# A nanobody against an anti-sigma factor antagonist

The target is an anti-sigma factor antagonist from unclassified Acaryochloridaceae, possibly just one domain of it.

Target sequence: MSSTVIVLQPQNLLDGATSEILRQEINLALSQGADIILIDCQQLSYMDSSGLGSLVLALKSVREASCRLALCSLCPQVAFLFELTNTDQVFDIYVNRQAFDNHLQAT

Starting nanobody, numbered sequentially along the chain: QVQLQESGGGLVQPGGSLRLSCTASESIPNLGRQGWYRQISGKERELVARIYILTGGLDYSDSVKGRFTITRDNTKNTVYLQMNSLKRGDTAVYYCNAQFPIYGRPSEIWGQGTQVTVSS

Backbone model:
Amino acid sequence: MSSTVIVLQPQNLLDGATSEILRQEINLALSQGADIILIDCQQLSYMDSSGLGSLVLALKSVREASCRLALCSLCPQVAFLFELTNTDQVFDIYVNRQAFDNHLQAT
Amino acid sequence: QVQLQESGGGLVQPGGSLRLSCTASESIPNLGRQGWYRQISGKERELVARIYILTGGLDYSDSVKGRFTITRDNTKNTVYLQMNSLKRGDTAVYYCNAQFPIYGRPSEIWGQGTQVTVSS
Repeated sequence: MSSTVIVLQPQNLLDGATSEILRQEINLALSQGADIILIDCQQLSYMDSSGLGSLVLALKSVREASCRLALCSLCPQVAFLFELTNTDQVFDIYVNRQAFDNHLQAT
Repeated sequence: QVQLQESGGGLVQPGGSLRLSCTASESIPNLGRQGWYRQISGKERELVARIYILTGGLDYSDSVKGRFTITRDNTKNTVYLQMNSLKRGDTAVYYCNAQFPIYGRPSEIWGQGTQVTVSS
């Protein structure tokens, strides 16, 4: 058995404007039959509350499609935003891509 | 299922020190929160110390600040609580706790507890 994982890699910043692009990519991944969508944040240096809110809305859509959403490689500014808002208890977050891959193989 | 096992409790005199350990039965890959709570006889469990894994942030109850230190060893799946300058009021059952999402759903896991008794 194998899971279909689609990896998205947002660049630079995630705010109200750029989150629309990411939501479109998520919707495409869902239409392609993704079992898991991984948001690899290695290239993301900033997120504001609007970007985070858009991710929370996207999580709802992903769950309604019986898909899972995960994040990895959060920079310190983004990590602090998640802690401040308690969304570290809402999202599946991995330290990096390898940690995600290791966990997926173990399951 | 991830299980938590505490160790290191015991009997100690006032002013003494103990180190508690909490080992997870398997690696917890999700970045969440781990910590220690205690239950003083006749009272509800209360937070003692917590690590926010994502940031490394630390949270201590006022009654233990400056005396207790929480640390985590990622390579051993173990969280420690160093308890110095122990007082009779620290006598309690100490519980390890982990809070993290599993497949996008919140999960909270408790250990079985370890007794700490501060008495002369």

All structures and changes in binding described here come from computation, not from measurement.

## CDR3 and CDR2 near target E83 to D92

The first step swaps I to N at position 102 in CDR3, where isoleucine only grazes target D92. The predicted effect is strongly negative, and the starting sequence remains the working design. The variant cannot be placed reliably on the target, which so faint a contact does not explain.

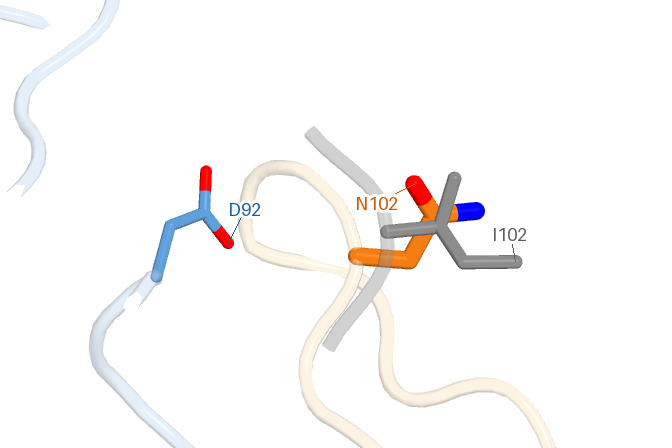
I to N at position 102 near target D92, overlaid on the earlier pose, with the old side chain gray, the new one orange and target residues blue. Here and below, any dashes link polar atoms that lie close in one sampled model; the text follows the consensus of the predictions, so the two can differ.

Step 2 combines T to S at position 55, P to Y at position 101 and P to S at position 106. In CDR2, T55 rests on target A79 and E83 and hydrogen-bonds to E83. P101 lies against target Q89, V90 and F91, while P106 brushes Q89. The predicted effect is negative, with no dependable binding mode. Losing two prolines may loosen CDR3, though no single swap can be blamed.

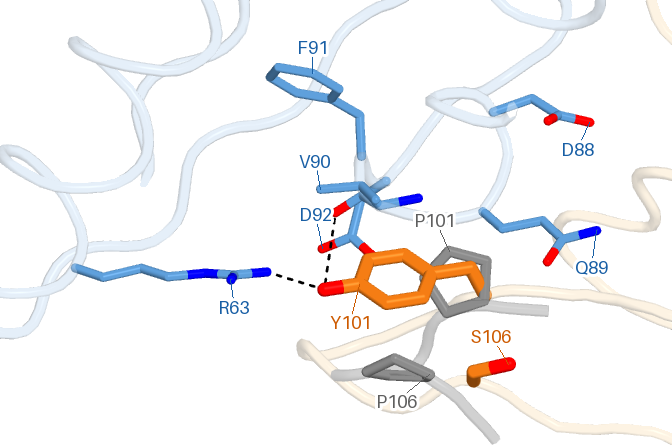
P to Y at position 101 and P to S at position 106, near target Q89, V90 and F91.

## CDR1 and CDR3 around target D88 and R63

Step 3 swaps G to R at position 32 in CDR1, where glycine hardly reaches target D88 and Q89. Here the predicted effect is positive, and R32 joins the working design. It hydrogen-bonds to the backbone of target D88 and F91 and packs against D88 and I93. Binder R33 gains a bond to the target's E83 backbone, while binder P29 loses target Y94 and H103, and P101 loses F91. Arginine's broad guanidinium tip probably suits this arrangement of backbone oxygens.

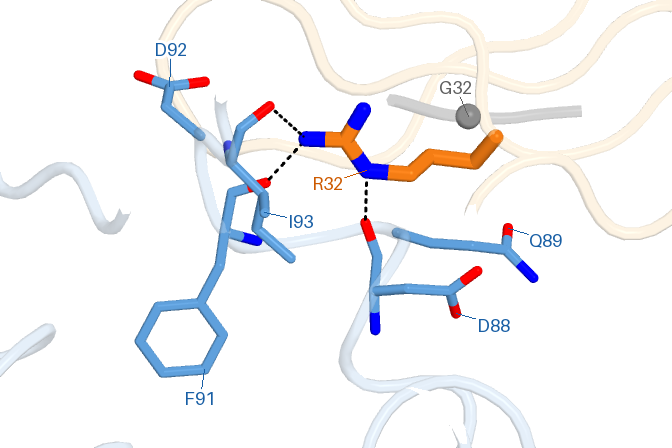
G to R at position 32, with target D88, F91 and I93.

In step 4, R to E at position 105 replaces a CDR3 residue that skims target Q89. The predicted effect is neutral, so the swap is not kept. E105 forms a salt bridge with target R63, but an exposed ion pair may gain little over contact with water.

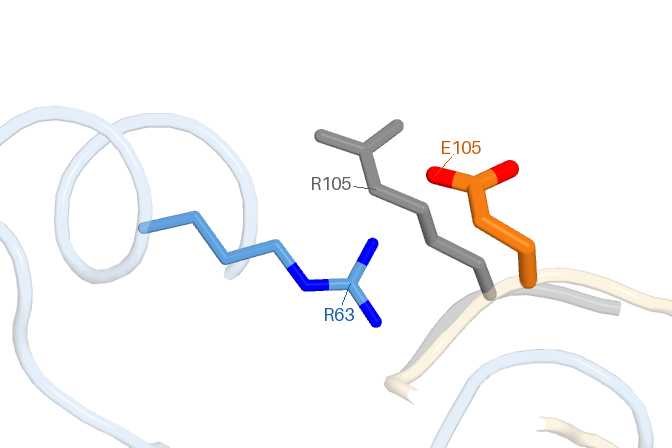
R to E at position 105, with target R63.

Step 5 pairs R to T at position 33 with G to K at position 104. R33 forms a salt bridge with target D88, hydrogen-bonds to N86 and the E83 backbone, and leans on Q89. G104 hydrogen-bonds through its backbone to target R63. The predicted effect is strongly negative, and the complex becomes uncertain. Threonine is probably too short for arginine's network, and lysine may be unwelcome beside R63.

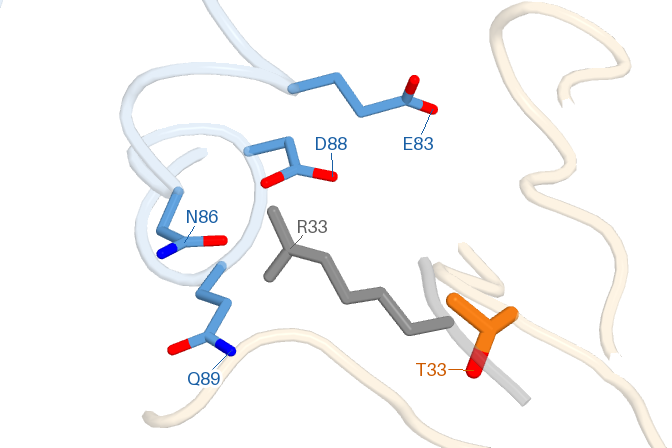
R to T at position 33, with target E83, N86, D88 and Q89.

Step 6 makes R to Q at position 32 and Q to N at position 99. R32 holds the target backbone at D88 and F91, and Q99 hydrogen-bonds to target Q89. Together they have a negative predicted effect. Q32 still touches D88 but bonds to the I93 backbone instead, and N99 has no lasting contact. Binder R33 and L54 lose target E83, while P29 and N30 gain contacts elsewhere, suggesting a shift to a less favorable position.

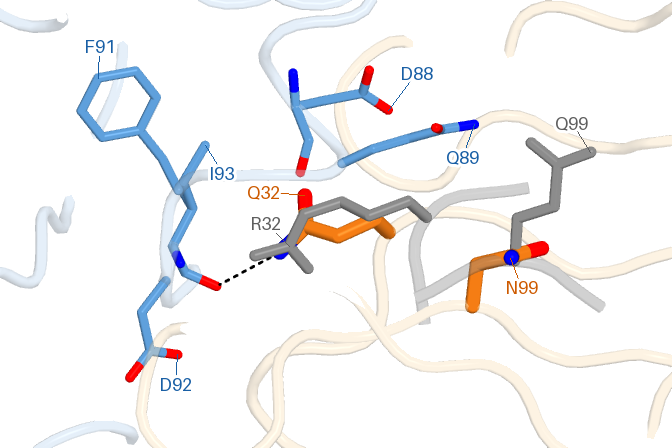
R to Q at position 32 and Q to N at position 99, with target D88, Q89, F91 and I93.

## The helix at target A79 to E83 and the neighboring loops

Step 7 swaps T to K at position 55, G to D at position 104 and R to Q at position 105. T55 sits against target A79, F80 and E83, bonding to E83 through both side chain and backbone. G104 bonds to target R63, and R105 grazes Q89. The predicted effect is strongly negative, with no trustworthy placement. Threonine's compact, branched shape may matter on this helix, but the CDR3 swaps could equally be responsible.

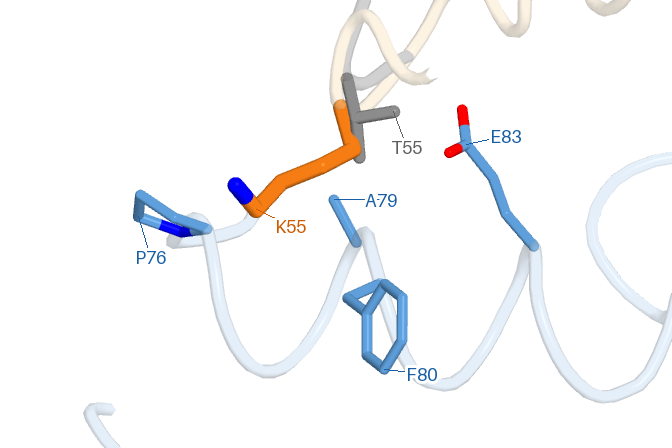
T to K at position 55, with target A79, F80 and E83.

Step 8 changes CDR3 with Y to D at position 103, G to D at position 104 and P to M at position 106. Binder Y103 brushes target R63, G104 bonds to it, and P106 rests on target Q89 and V90. Again the predicted effect is strongly negative and the docking unresolved. Glycine and proline have unusual backbone preferences, so replacing both may reshape the loop.

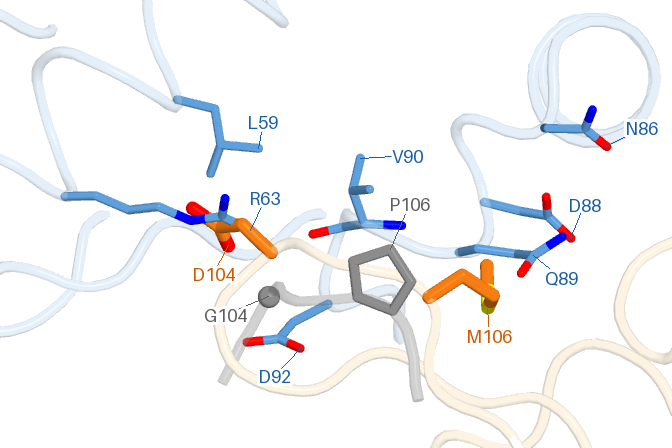
G to D at position 104 and P to M at position 106, overlaid on the earlier pose near target R63, Q89 and V90.

Step 9 is R to M at position 32, the residue bonded to the backbone of target D88 and F91. This swap has a strongly negative predicted effect, and no reliable complex emerges. Methionine is long but has no side-chain hydrogen-bond donor, so length alone appears insufficient.

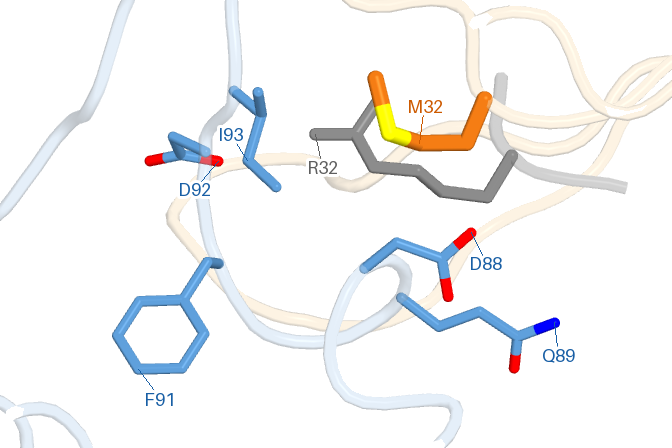
R to M at position 32, with target D88, F91 and I93.

Step 10 joins I to E at position 102 with R to E at position 105. I102 now has no persistent contact, and R105 just reaches target Q89. The predicted effect is positive, and both glutamates enter the working design. The contacts are unchanged, with no salt bridge this time, and offer no explanation. Since E105 alone was neutral, the gain seems to need E102, alone or in partnership.

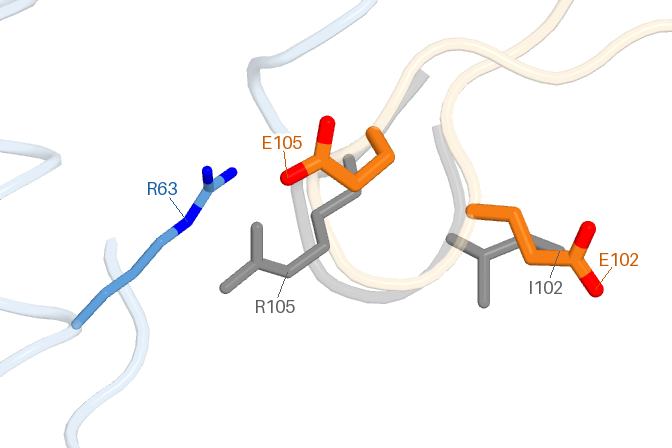
I to E at position 102 and R to E at position 105, with target R63.

Step 11 introduces P to Y at position 101 and G to Y at position 104. P101 lies on target Q89 and V90, and G104 bonds to R63. For this pair the predicted effect is strongly negative, leaving the binding mode undefined. Two aromatic rings may crowd the interface or distort CDR3.

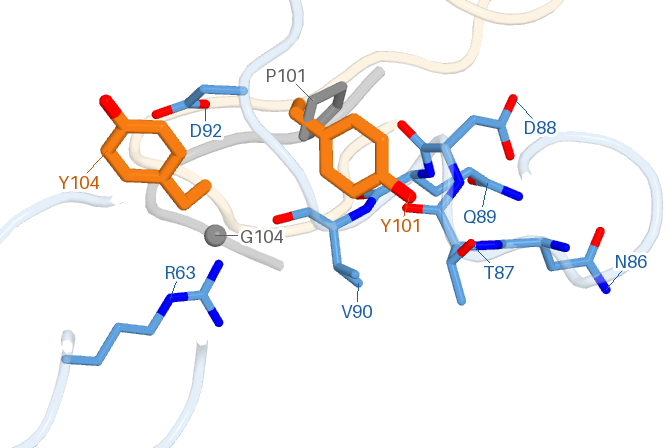
P to Y at position 101 and G to Y at position 104, overlaid on the earlier pose near target R63, Q89 and V90.

Step 12 swaps R to K at position 33 and Y to D at position 52. R33 engages target E83, N86, D88 and Q89, while Y52 in CDR2 leans on E83. The predicted effect is strongly negative, and the nanobody finds no convincing position. Lysine may fail to bridge so many partners, and aspartate may repel E83.

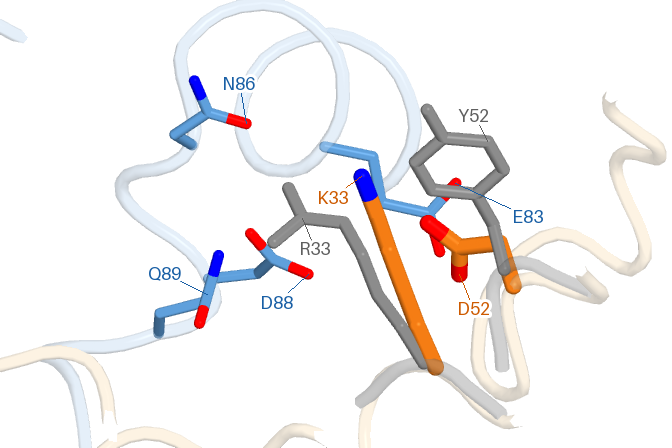
R to K at position 33 and Y to D at position 52, overlaid on the earlier pose near target E83, N86, D88 and Q89.

Step 13 combines L to R at position 54 with G to S at position 104. L54 packs against target E83 and I93 and makes a backbone hydrogen bond with E83, while G104 bonds to R63. A strongly negative effect is predicted, without a dependable structure. Arginine may fit poorly in leucine's partly hydrophobic site, or even serine may disturb the CDR3 backbone.

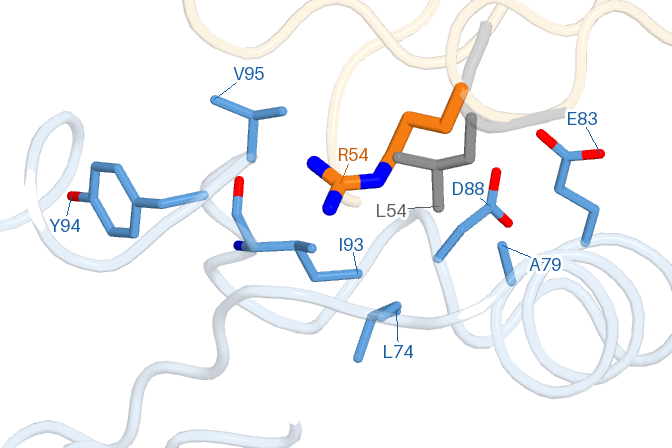
L to R at position 54, overlaid on the earlier pose near target L74, E83 and I93.

## CDR1, CDR2 and CDR3 around target Q89 to V95

Step 14 makes R to Q at position 32 alone, at the contact with target D88, F91 and I93. The predicted effect is strongly negative. As in step 6, glutamine bonds to the I93 backbone, and binder R33 and L54 lose target E83. This suggests that R32 helps position its neighbors too.

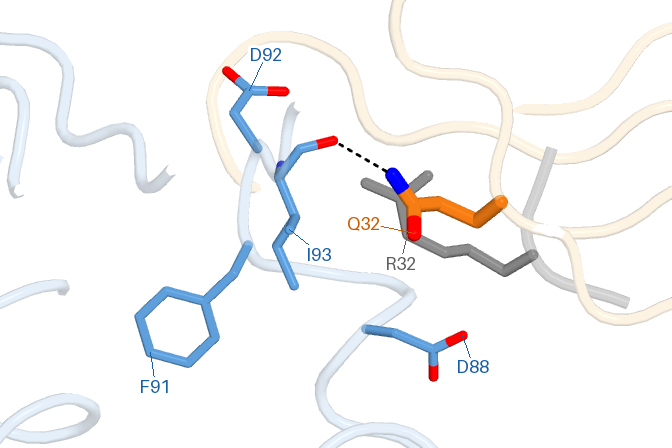
R to Q at position 32, with target D88, F91 and I93.

Step 15 swaps P to L at position 29 and L to Y at position 54. P29 in CDR1 has no stable contact, while L54 touches target E83 and I93. The predicted effect proves strongly negative. L29 reaches target H103, and Y54 bonds to the L74 backbone and packs against L74, A79, I93 and V95. These additions may not repay the lost hold on E83.

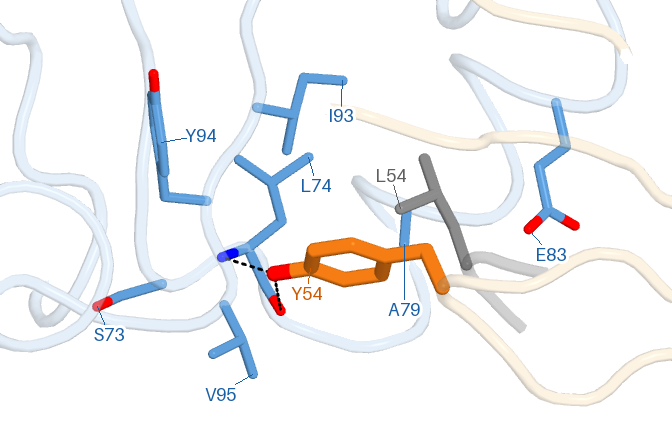
L to Y at position 54, with target L74, A79, E83, I93 and V95.

Step 16 makes Q to N at position 34, Q to A at position 99 and Y to G at position 103. Only Q99 touches the target, brushing Q89. The predicted effect is positive, and the working design takes all three. Their own contacts stay the same, while binder L54 gains packing against target D88. Smaller side chains may let the loops settle, but their contributions cannot be separated.

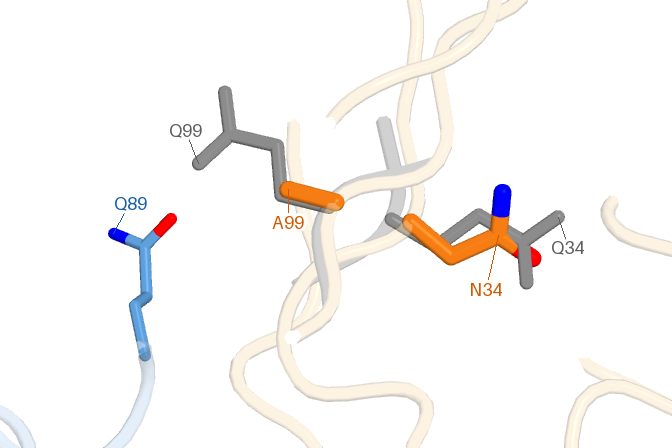
Q to A at position 99 and Q to N at position 34, with target Q89.

Step 17 swaps R to K at position 32, where arginine packs against target D88 and bonds to the D88 and F91 backbone. The predicted effect is strongly negative, so arginine stays. Lysine keeps these contacts and adds packing on I93, while binder N30 gains target D92 and I93. The contacts do not explain the loss, though guanidinium's flat shape may matter beyond its charge.

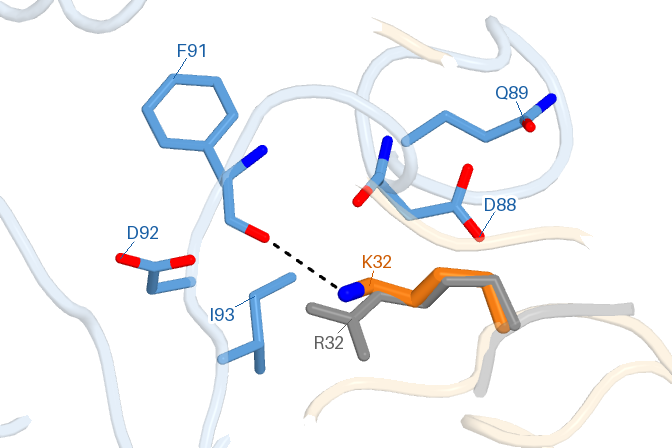
R to K at position 32, with target D88, F91 and I93.

## What this target wants

The best design, from step 16, carries R32, N34, A99, E102, G103 and E105. Its interface is confidently modelled, and its predicted binding is much better than at the start.

Final sequence: QVQLQESGGGLVQPGGSLRLSCTASESIPNLRRNGWYRQISGKERELVARIYILTGGLDYSDSVKGRFTITRDNTKNTVYLQMNSLKRGDTAVYYCNAAFPEGGEPSEIWGQGTQVTVSS

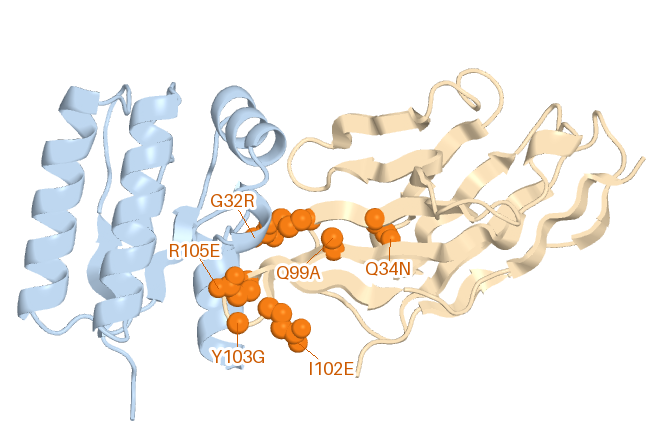
The final complex, with the target pale blue, the binder pale orange and side chains that differ from the start as orange spheres.

The predictions most clearly favor arginine at binder position 32, bonding to the target backbone at D88 and F91. Glycine, glutamine, methionine and lysine all fare worse there.

They also favor keeping binder R33 for target N86, D88 and Q89. In CDR2, aromatic Y52, aliphatic L54 and small, polar T55 surround target E83. In CDR3, P101 and P106 rest on target Q89, and the G104 backbone meets R63. These positions were changed only in combinations, so their individual requirements are less certain.

Away from the main contacts, the predictions favor glutamates at 102 and 105 as a pair, and smaller residues at 34, 99 and 103 as a group. They argue against asparagine at 102, replacing G104 or the CDR3 prolines, and trading the hold on target E83 for extra contacts elsewhere.